Q: Which surface of the target does this binder cover?

A: The target is a lipocalin-like domain-containing protein from Flammeovirgaceae. The binder, a 71-residue miniprotein, lays two helices across several acidic loops, nearby hydrophobic and aromatic strand residues, and the target's N-terminal helix.

Q: Here is the target sequence: MKNFIATISLLVFIYFLNGCNPQGKSGDENVQVASMSEGKDLQHVAGTWKLTKYKYGTDSIYSDWPDDLMTKIKLITDSHFTWVSYDNKNVIGSGGGTYAFDGANYTEHIHFFEDEEVDLTGTSASFQIRFDGNTLYQSGYTKEYELDPESLEYVLKDSTWLEEIWERI

And here is the starting binder, our current lead: NAEADKILRILDRLRREYAIAKRGKGISDRTIAEKIEVLFPQLFARVTPLVPDDPDRSALAQSIRAETEAA

This is the structural model for those sequences.
Amino acid sequence: MKNFIATISLLVFIYFLNGCNPQGKSGDENVQVASMSEGKDLQHVAGTWKLTKYKYGTDSIYSDWPDDLMTKIKLITDSHFTWVSYDNKNVIGSGGGTYAFDGANYTEHIHFFEDEEVDLTGTSASFQIRFDGNTLYQSGYTKEYELDPESLEYVLKDSTWLEEIWERI
Amino acid sequence: NAEADKILRILDRLRREYAIAKRGKGISDRTIAEKIEVLFPQLFARVTPLVPDDPDRSALAQSIRAETEAA
């Protein structure tokens, strides 16, 4: 069966390019993280975070992230981030770099990206985050790449709104 | 065969994405799963003639197909 709408691939990895952030903040490095760390255990982006829930596109409800199929964690230090996706046997993907955070807007500058089909190295991704204790709410646009089955290349086709809930572990 | 290897890697990635999308409860996840279902037949049809005398690659393709169809 051939459909003109049939050739869309969802990349499960979170790719945030472009700050489609309503607040319009730049990705400028003059924003600091320091003031939010005064609570020690709260309001600090640094930590080890595990993805637990997501809401894709215009969906009105959160879905549980299926840990039994894939676990996704993000490690954030004072200056760098890295994320890894893995199952019970294999590393599926990873990426990392530096970041800027101003207390609400979080921008990742991607220095490495392990994906055979798409290379996001040298790009930046911006999204909004909010803390509630050890829970991090992240929202922003993720890029959707469509596989061309003839060329076997992924082509950027759209951006889709994604909301995620991460827990500190 | 490099093309066969690339198609097998793509199929394996789509298998994982399909399993996750099917477990999602949103309308968007169901729609994504349906779109992936169209891609699997196309890619299997393309890889099949590339591995006719390669039992390891043929077995891998059939395993991915079986797991995807069971989901």
């Amino acid at each position: 069966m051939k459909n003109f709408i049939a050739t869309i691939s969802l990349l499960v990895f979170i790719y945030f390019l472009n700050g489609c952030n309503p607040q319009g903040k730049s990705g400028d490095e003059n924003v600091q993280v320091a003031s939010m760390s005064e609570g020690k255990d709260l309001q600090h982006v640094a930590g080890t975070w595990k993805l637990t829930k997501y809401k894709y596109g215009t969906d009105s409800i959160y879905s549980d992230w299926p840990d039994d199929l894939m676990t996704k964690i993000k490690l954030i230090t004072d200056s760098h981030f890295t994320w890894v996706s893995y199952d019970n046997k294999n590393v599926i993907g990873s990426g990392g770099g530096t970041y800027a955070f101003d207390g609400a807007n979080y921008t990742e500058h991607i220095h490495f990206f392990e994906d055979e089909e798409v290379d996001l190295t040298g790009t930046s991704a911006s999204f909004q985050i909010r803390f509630d204790g050890n829970t991090l709410y992240q929202s922003g646009y993720t890029k959707e790449y469509e596989l061309d089955p003839e060329s076997l290349e992924y082509v950027l086709k759209d951006s889709t709104w994604l909301e995620e809930i991460w827990e500190r572990i | 065969n490099a093309e066969a290897d690339k198609i097998l890697r793509i199929l394996d990635r789509l298998r994982r994405e399909y399993a996750i999308a099917k477990r999602g409860k949103g309308i968007s996840d169901r729609t994504i799963a349906e779109k992936i279902e169209v891609l699997f037949p196309q890619l299997f049809a393309r890889v099949t003639p590339l591995v006719p005398d390669d039992p390891d690659r043929s077995a891998l393709a059939q395993s991915i197909r079986a797991e995807t169809e069971a989901a």

How is each mutant judged?

A: Nothing is measured in a lab: the structures are predicted, and each effect is called from a computed interface score.

Q: What happens with the binder edits I20A and D29N?

A: Binder Ile20, in helix 1, rests on target Pro66. Binder Asp29, in helix 2, packs against and hydrogen-bonds to target Tyr54, close to the like charge of target Asp59. The mutant is predicted to destabilize the complex greatly. No reliable pose emerges, so lost packing and an altered hydrogen bond are only possible causes.

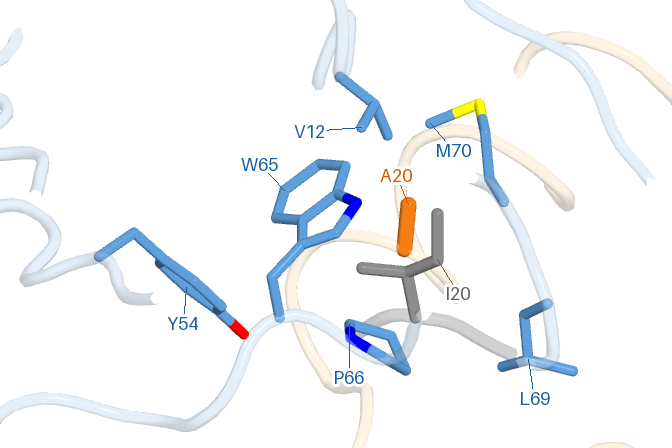
I20A is overlaid on the lead's pose near target Trp65, Pro66 and Leu69, with the old side chain gray, the new one orange and target residues blue. These views use one predicted model apiece and draw its polar contacts as dashes; the text follows the consensus of the predictions, so the two can differ.

Q: What about R23A with K35P?

A: Binder Arg23 lies against target Pro66 and Leu69 and forms a salt bridge with Asp68, while binder Lys35 touches target Ile8. The score is about level with the current lead's. Ala23 keeps only the Pro66 contact and Pro35 grazes target Thr7, suggesting that the salt bridge is dispensable here. Neither edit is kept.

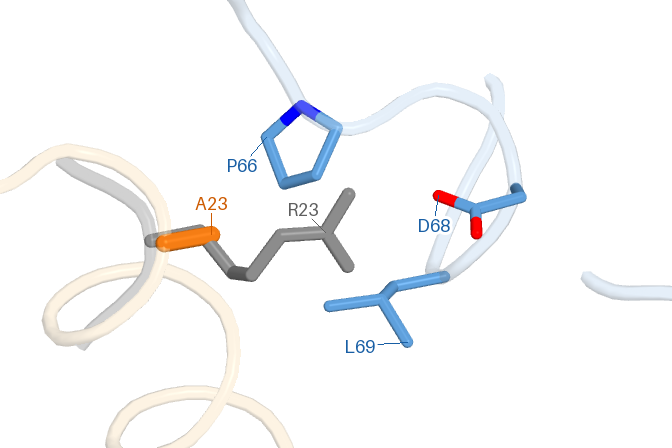
R23A is shown beside target Pro66, Asp68 and Leu69.

Q: And D29R with K35G?

A: These replace the binder's contacts with target Tyr54 and Ile8, respectively. By the score, this mutant is far inferior, and its placement is uncertain. Arginine might seem suited to nearby target Asp59, but it may not fit against Tyr54, and glycine may loosen helix 2.

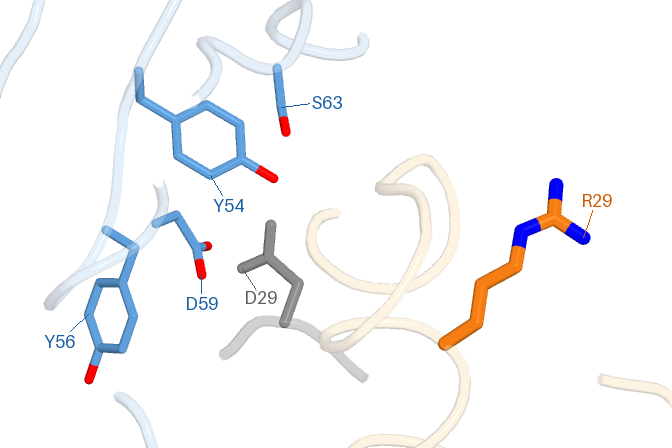
D29R is overlaid on the lead's pose near target Tyr54, Tyr56 and Asp59.

Q: How do R9S and I10F fare?

A: In helix 1, binder Arg9 forms a salt bridge with target Glu116, and binder Ile10 nestles against target Leu147 and Leu152. The pair is predicted to destabilize the complex severely, leaving no dependable pose. Serine cannot supply the charge, and phenylalanine may crowd the leucines; either could be responsible.

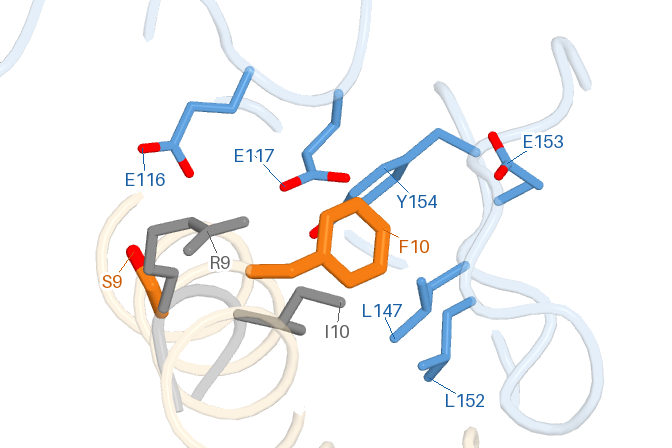
R9S and I10F are overlaid on the lead's pose near target Glu116, Leu147 and Leu152.

Q: What do R23K and D29Q do?

A: Binder Arg23 pairs with target Asp68, and binder Asp29 bonds to target Tyr54. The mutant is far inferior by the score and cannot be placed with confidence. Since alanine is tolerated at 23 in another pairing, suspicion falls on Asp29, whose short carboxylate may suit the tyrosine hydroxyl. No mutant changes it alone, however.

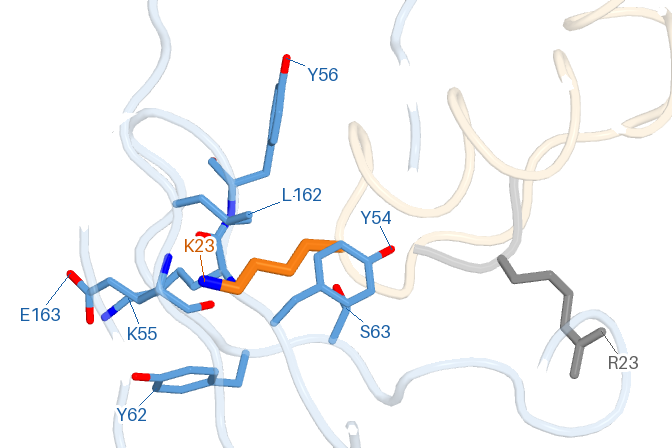
R23K is overlaid on the lead's pose, with target Tyr54, Tyr56 and Ser63 drawn.

Q: What of I20F with K35R?

A: Binder Ile20 sits on target Pro66, and binder Lys35 on target Ile8. These edits are predicted to destabilize the complex sharply, with no trustworthy contacts to inspect. Position 35 has accepted even proline, so a poorly fitting ring at 20 seems the likelier cause.

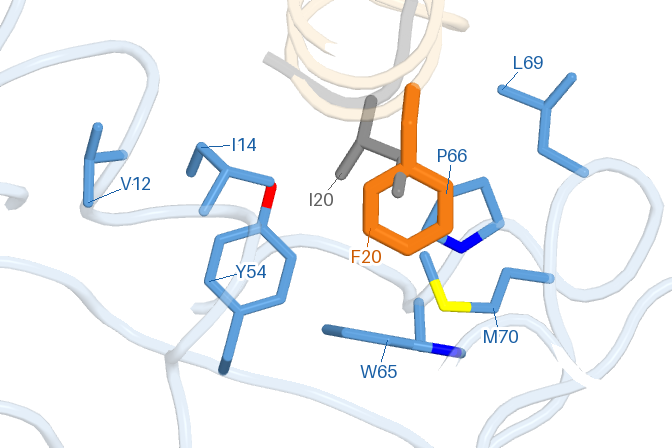
I20F appears among target Trp65, Pro66, Leu69 and Met70.

Q: And K6R with I20V?

A: Binder Lys6, in helix 1, lies against target Leu152, hydrogen-bonds to its backbone and pairs with target Glu153. Binder Ile20 supplies the Pro66 contact. The result is far inferior by the score, and no convincing pose forms. Both edits are conservative, so exact side-chain reach may matter at one of these sites.

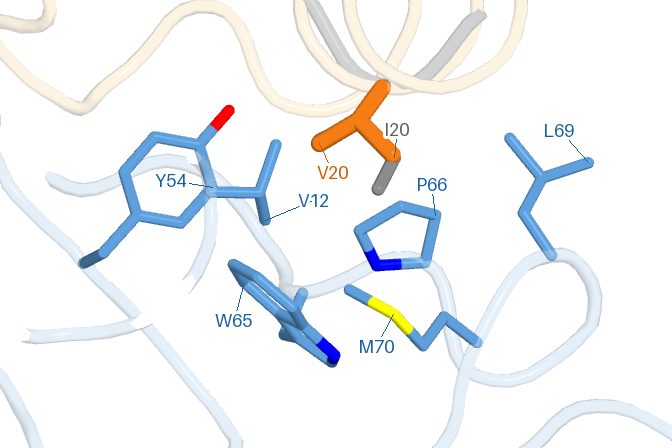
I20V is overlaid on the lead's pose near target Trp65, Pro66 and Leu69.

Q: What comes of D5E and I27R?

A: Binder Asp5, in helix 1, has no consistent target contact. Binder Ile27, at the start of helix 2, hydrogen-bonds through its backbone to target Asp59. The mutant is predicted to stabilize the complex greatly and becomes the current lead, carrying both edits forward. Glu5 still has no partner, and Arg27 keeps the same bond, so these contacts do not explain the gain. A positive charge near an acidic loop may help, but neither edit is isolated.

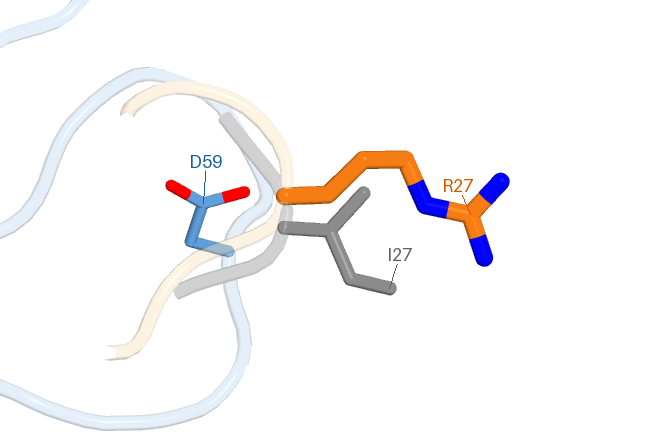
I27R is shown next to target Asp59.

Q: How about E17V and V38F?

A: In the current lead, binder Glu17 in helix 1 grazes target Leu11, and binder Val38 in helix 2 grazes target Ala6. This mutant is inferior by the score. Val17 brushes target Leu10, while Phe38 finds no lasting partner. Polar contacts appear elsewhere, including a salt bridge from binder Arg16 to target Asp87, so the contacts leave the decline unexplained.

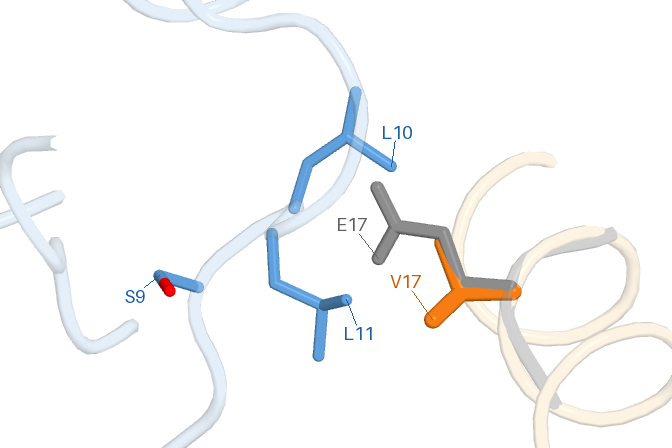
E17V is shown with target Ser9, Leu10 and Leu11.

Q: What happens with R9N and K35F?

A: Binder Arg9 now bridges to both target Glu116 and Glu117, and binder Lys35 still meets target Ile8. The edits are predicted to destabilize the complex heavily, and the pose is unresolved. Both mutants that remove Arg9 fare badly, which suggests that its charge matters, though each carries another edit.

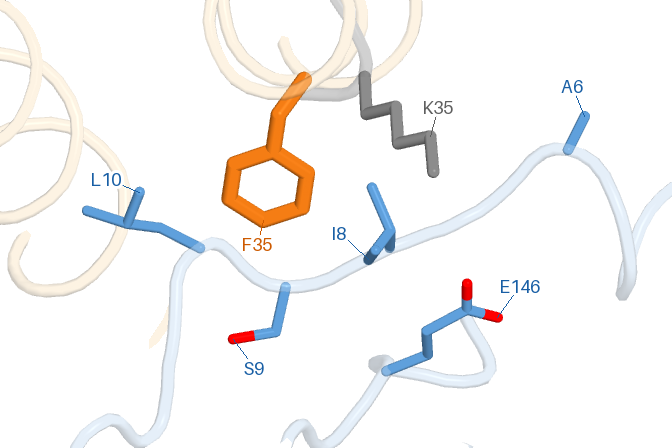
K35F is overlaid on the lead's pose near target Ala6, Ile8 and Leu10.

Q: And I32R with Q42R?

A: Along helix 2, binder Ile32 lies against target Leu10 and Tyr56, and binder Gln42 just reaches target Pro149. The score is essentially unchanged, so the current lead stays. Arg32 keeps Tyr56 but loses Leu10, while Arg42 settles against Pro149. Arginine's long hydrocarbon stem may stand in for some of isoleucine's packing.

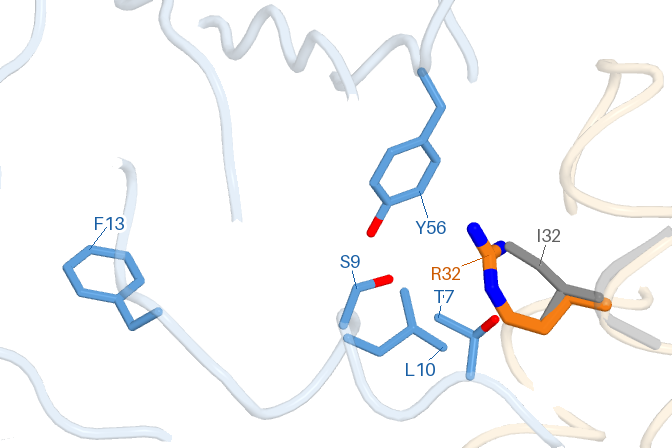
I32R appears with target Leu10, Phe13 and Tyr56.

Q: What if Q42R comes with E34A?

A: Binder Glu34, also in helix 2, has no regular target partner, and Gln42 has only its light touch on Pro149. Predicted stability stays about the same, and neither edit is kept. Arg42 rests on target Pro149 and adds a salt bridge to Glu150, which may be too exposed to water to contribute much.

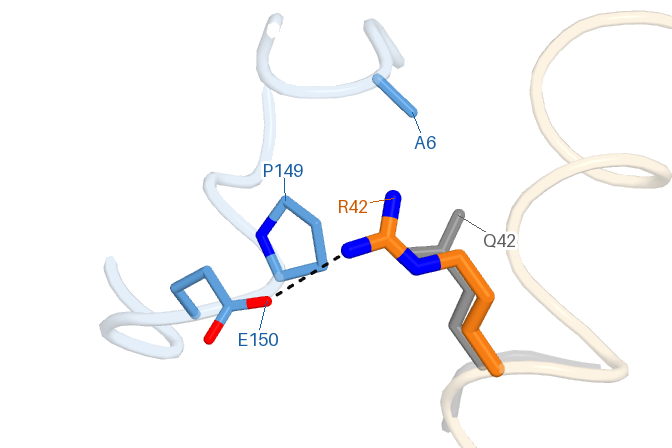
Q42R is shown with target Ala6, Pro149 and Glu150.

Q: How do E3N and K6R turn out?

A: Binder Glu3, early in helix 1, skims target Leu152, while binder Lys6 engages target Leu152 and Glu153. The mutant is comparable by the score and is not adopted. Asn3 still skims Leu152, and Arg6 keeps its hold there but moves its salt bridge to target Glu117. This tolerance points toward I20V as the earlier problem, although the background differs.

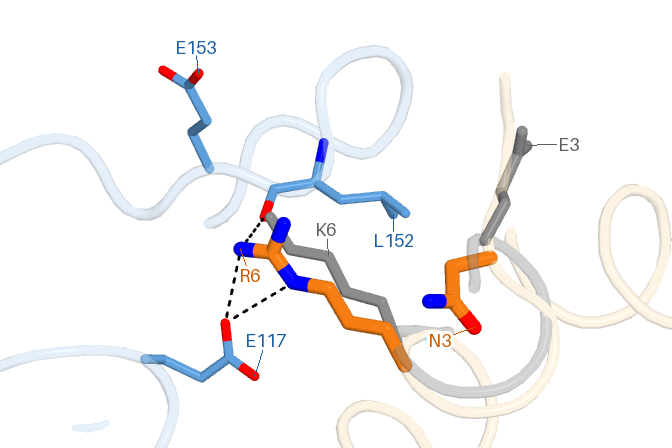
E3N and K6R appear beside target Glu117, Leu152 and Glu153.

Q: What about I10F with R13F?

A: Binder Ile10 contacts target Leu147 and Leu152, and binder Arg13, a turn along the helix, pairs with target Asp115. The mutant is predicted to destabilize the complex greatly, with no credible pose. Both mutants containing I10F do poorly, consistent with crowding, but both also remove an arginine facing the acidic loop.

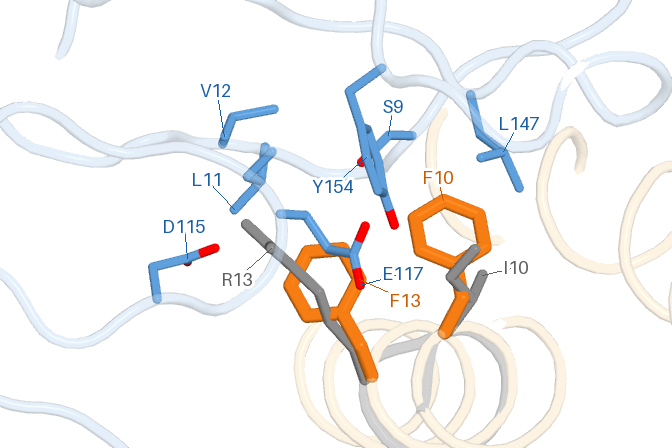
I10F and R13F are overlaid on the lead's pose near target Asp115, Glu117 and Leu147.

Q: And I20Y with R23H?

A: Binder Ile20 now touches target Trp65, Pro66 and Leu69, and binder Arg23 touches the last two while bridging to target Asp68. By the score, the mutant is inferior. Tyr20 trades Trp65 for target Met70, His23 keeps its packing without the salt bridge, and binder Ser28 loses a hydrogen bond to target Asp59. Given the earlier tolerance at 23, the larger ring at 20 may be shifting the fit.

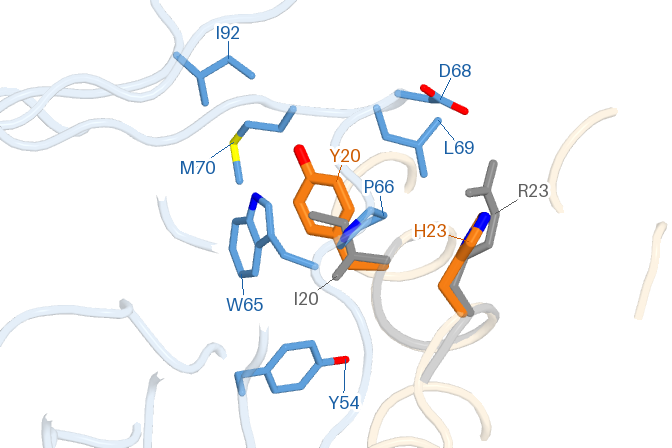
I20Y and R23H are shown among target Trp65, Pro66, Asp68, Leu69 and Met70.

Q: What do E17Q and R27P do?

A: Binder Glu17 lightly touches target Leu11, and the backbone of binder Arg27 bonds to target Asp59. The effect on the score is neutral, and the current lead stands. Gln17 gains a hydrogen bond to target Glu117, while Pro27, lacking a backbone NH, simply rests against Asp59. The edits may offset each other, or position 27 may need neither that bond nor a positive charge.

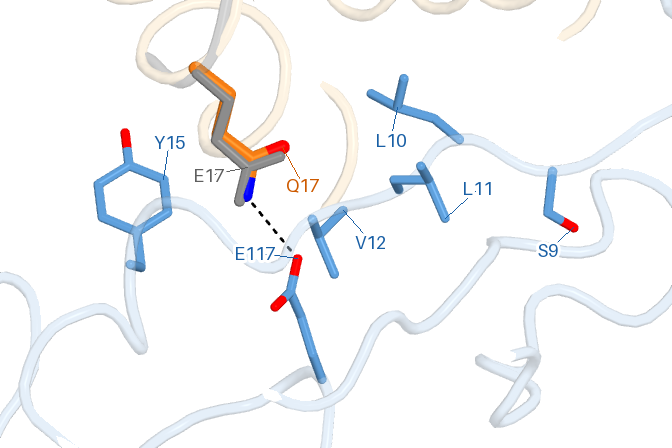
E17Q appears near target Leu10, Leu11 and Glu117.

Q: How about R27K and T48S?

A: Binder Arg27 has its backbone bond to target Asp59, and binder Thr48, late in helix 2, has no persistent contact. The mutant roughly ties with the current lead by the score and is set aside. Lys27 preserves the bond and Ser48 has no partner either, which probably explains the similar result.

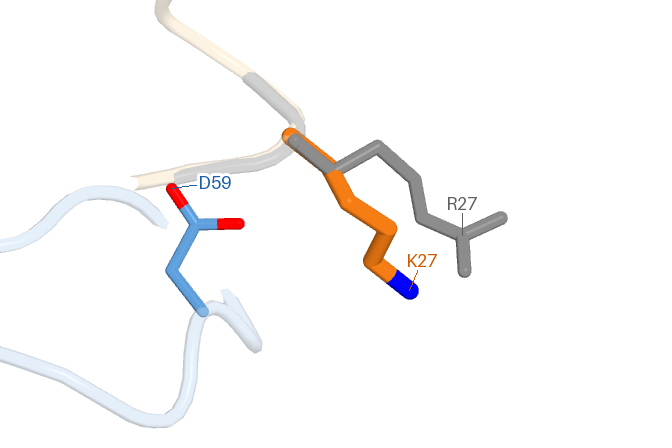
R27K is shown beside target Asp59.

Q: What happens with I32R and P52A?

A: Binder Ile32 lies against target Leu10 and Tyr56, while Pro52, in a binder loop, makes no steady contact. The pair is predicted to stabilize the complex, and both edits are kept. Arg32 packs against target Ala6 and Tyr56, binder Lys35 gains target Ile5, and Ala52 remains without a partner. A closer fit to the target's N-terminal helix is plausible. Yet I32R is neutral alongside Q42R, so it cannot take the credit alone.

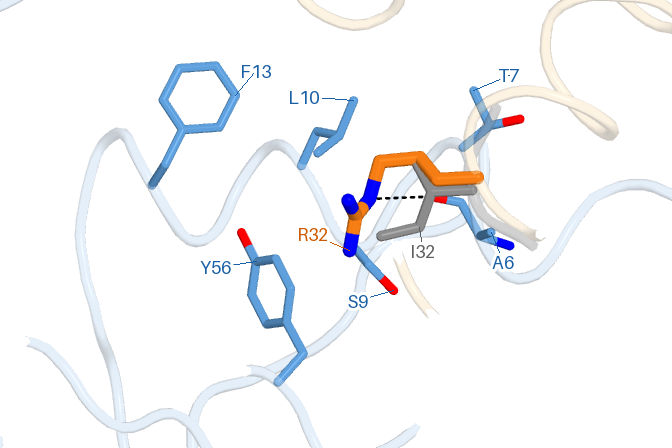
I32R is shown with target Ala6, Leu10 and Tyr56.

Q: Which design is best overall?

A: The one carrying D5E, I27R, I32R and P52A is far superior to the start by the score, and its interface is confidently predicted. Its sequence is: NAEAEKILRILDRLRREYAIAKRGKGRSDRTRAEKIEVLFPQLFARVTPLVADDPDRSALAQSIRAETEAA

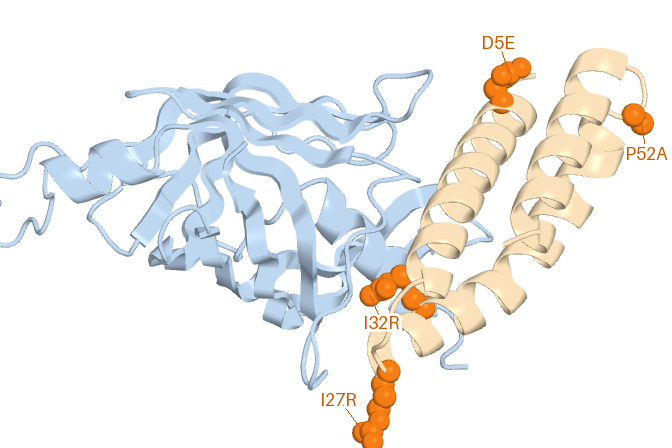
The whole final complex has the target in pale blue, the binder in pale orange and the side chains that differ from the start as orange spheres.

Q: What does this target want from a binder?

A: On helix 1, the predictions favor positive side chains facing acidic ones: binder Arg9 and Arg13 against target Asp115 through Glu117, and lysine or arginine at 6 beside target Leu152. They also favor medium-sized aliphatic packing, with binder Ile10 on target Leu147 and Leu152, and binder Ile20 on target Trp65 and Pro66.

On helix 2, they favor short polar groups, with binder Ser28 bonding to target Asp59 and binder Asp29 to target Tyr54, plus a side chain at 32 that can pack against target Tyr56. Binder Leu39 and Arg46 hold the region around target Pro149, though they, like Ser28, are never varied. Binder position 27 accepts arginine, lysine or proline, and salt bridges from 23 and 42 appear optional.

The predictions disfavor removing the arginines at 9 and 13, placing phenylalanine at 10, shrinking or enlarging Ile20, and replacing Asp29, even though it sits near a like charge. Because every mutant pairs two edits, each of these preferences remains an inference.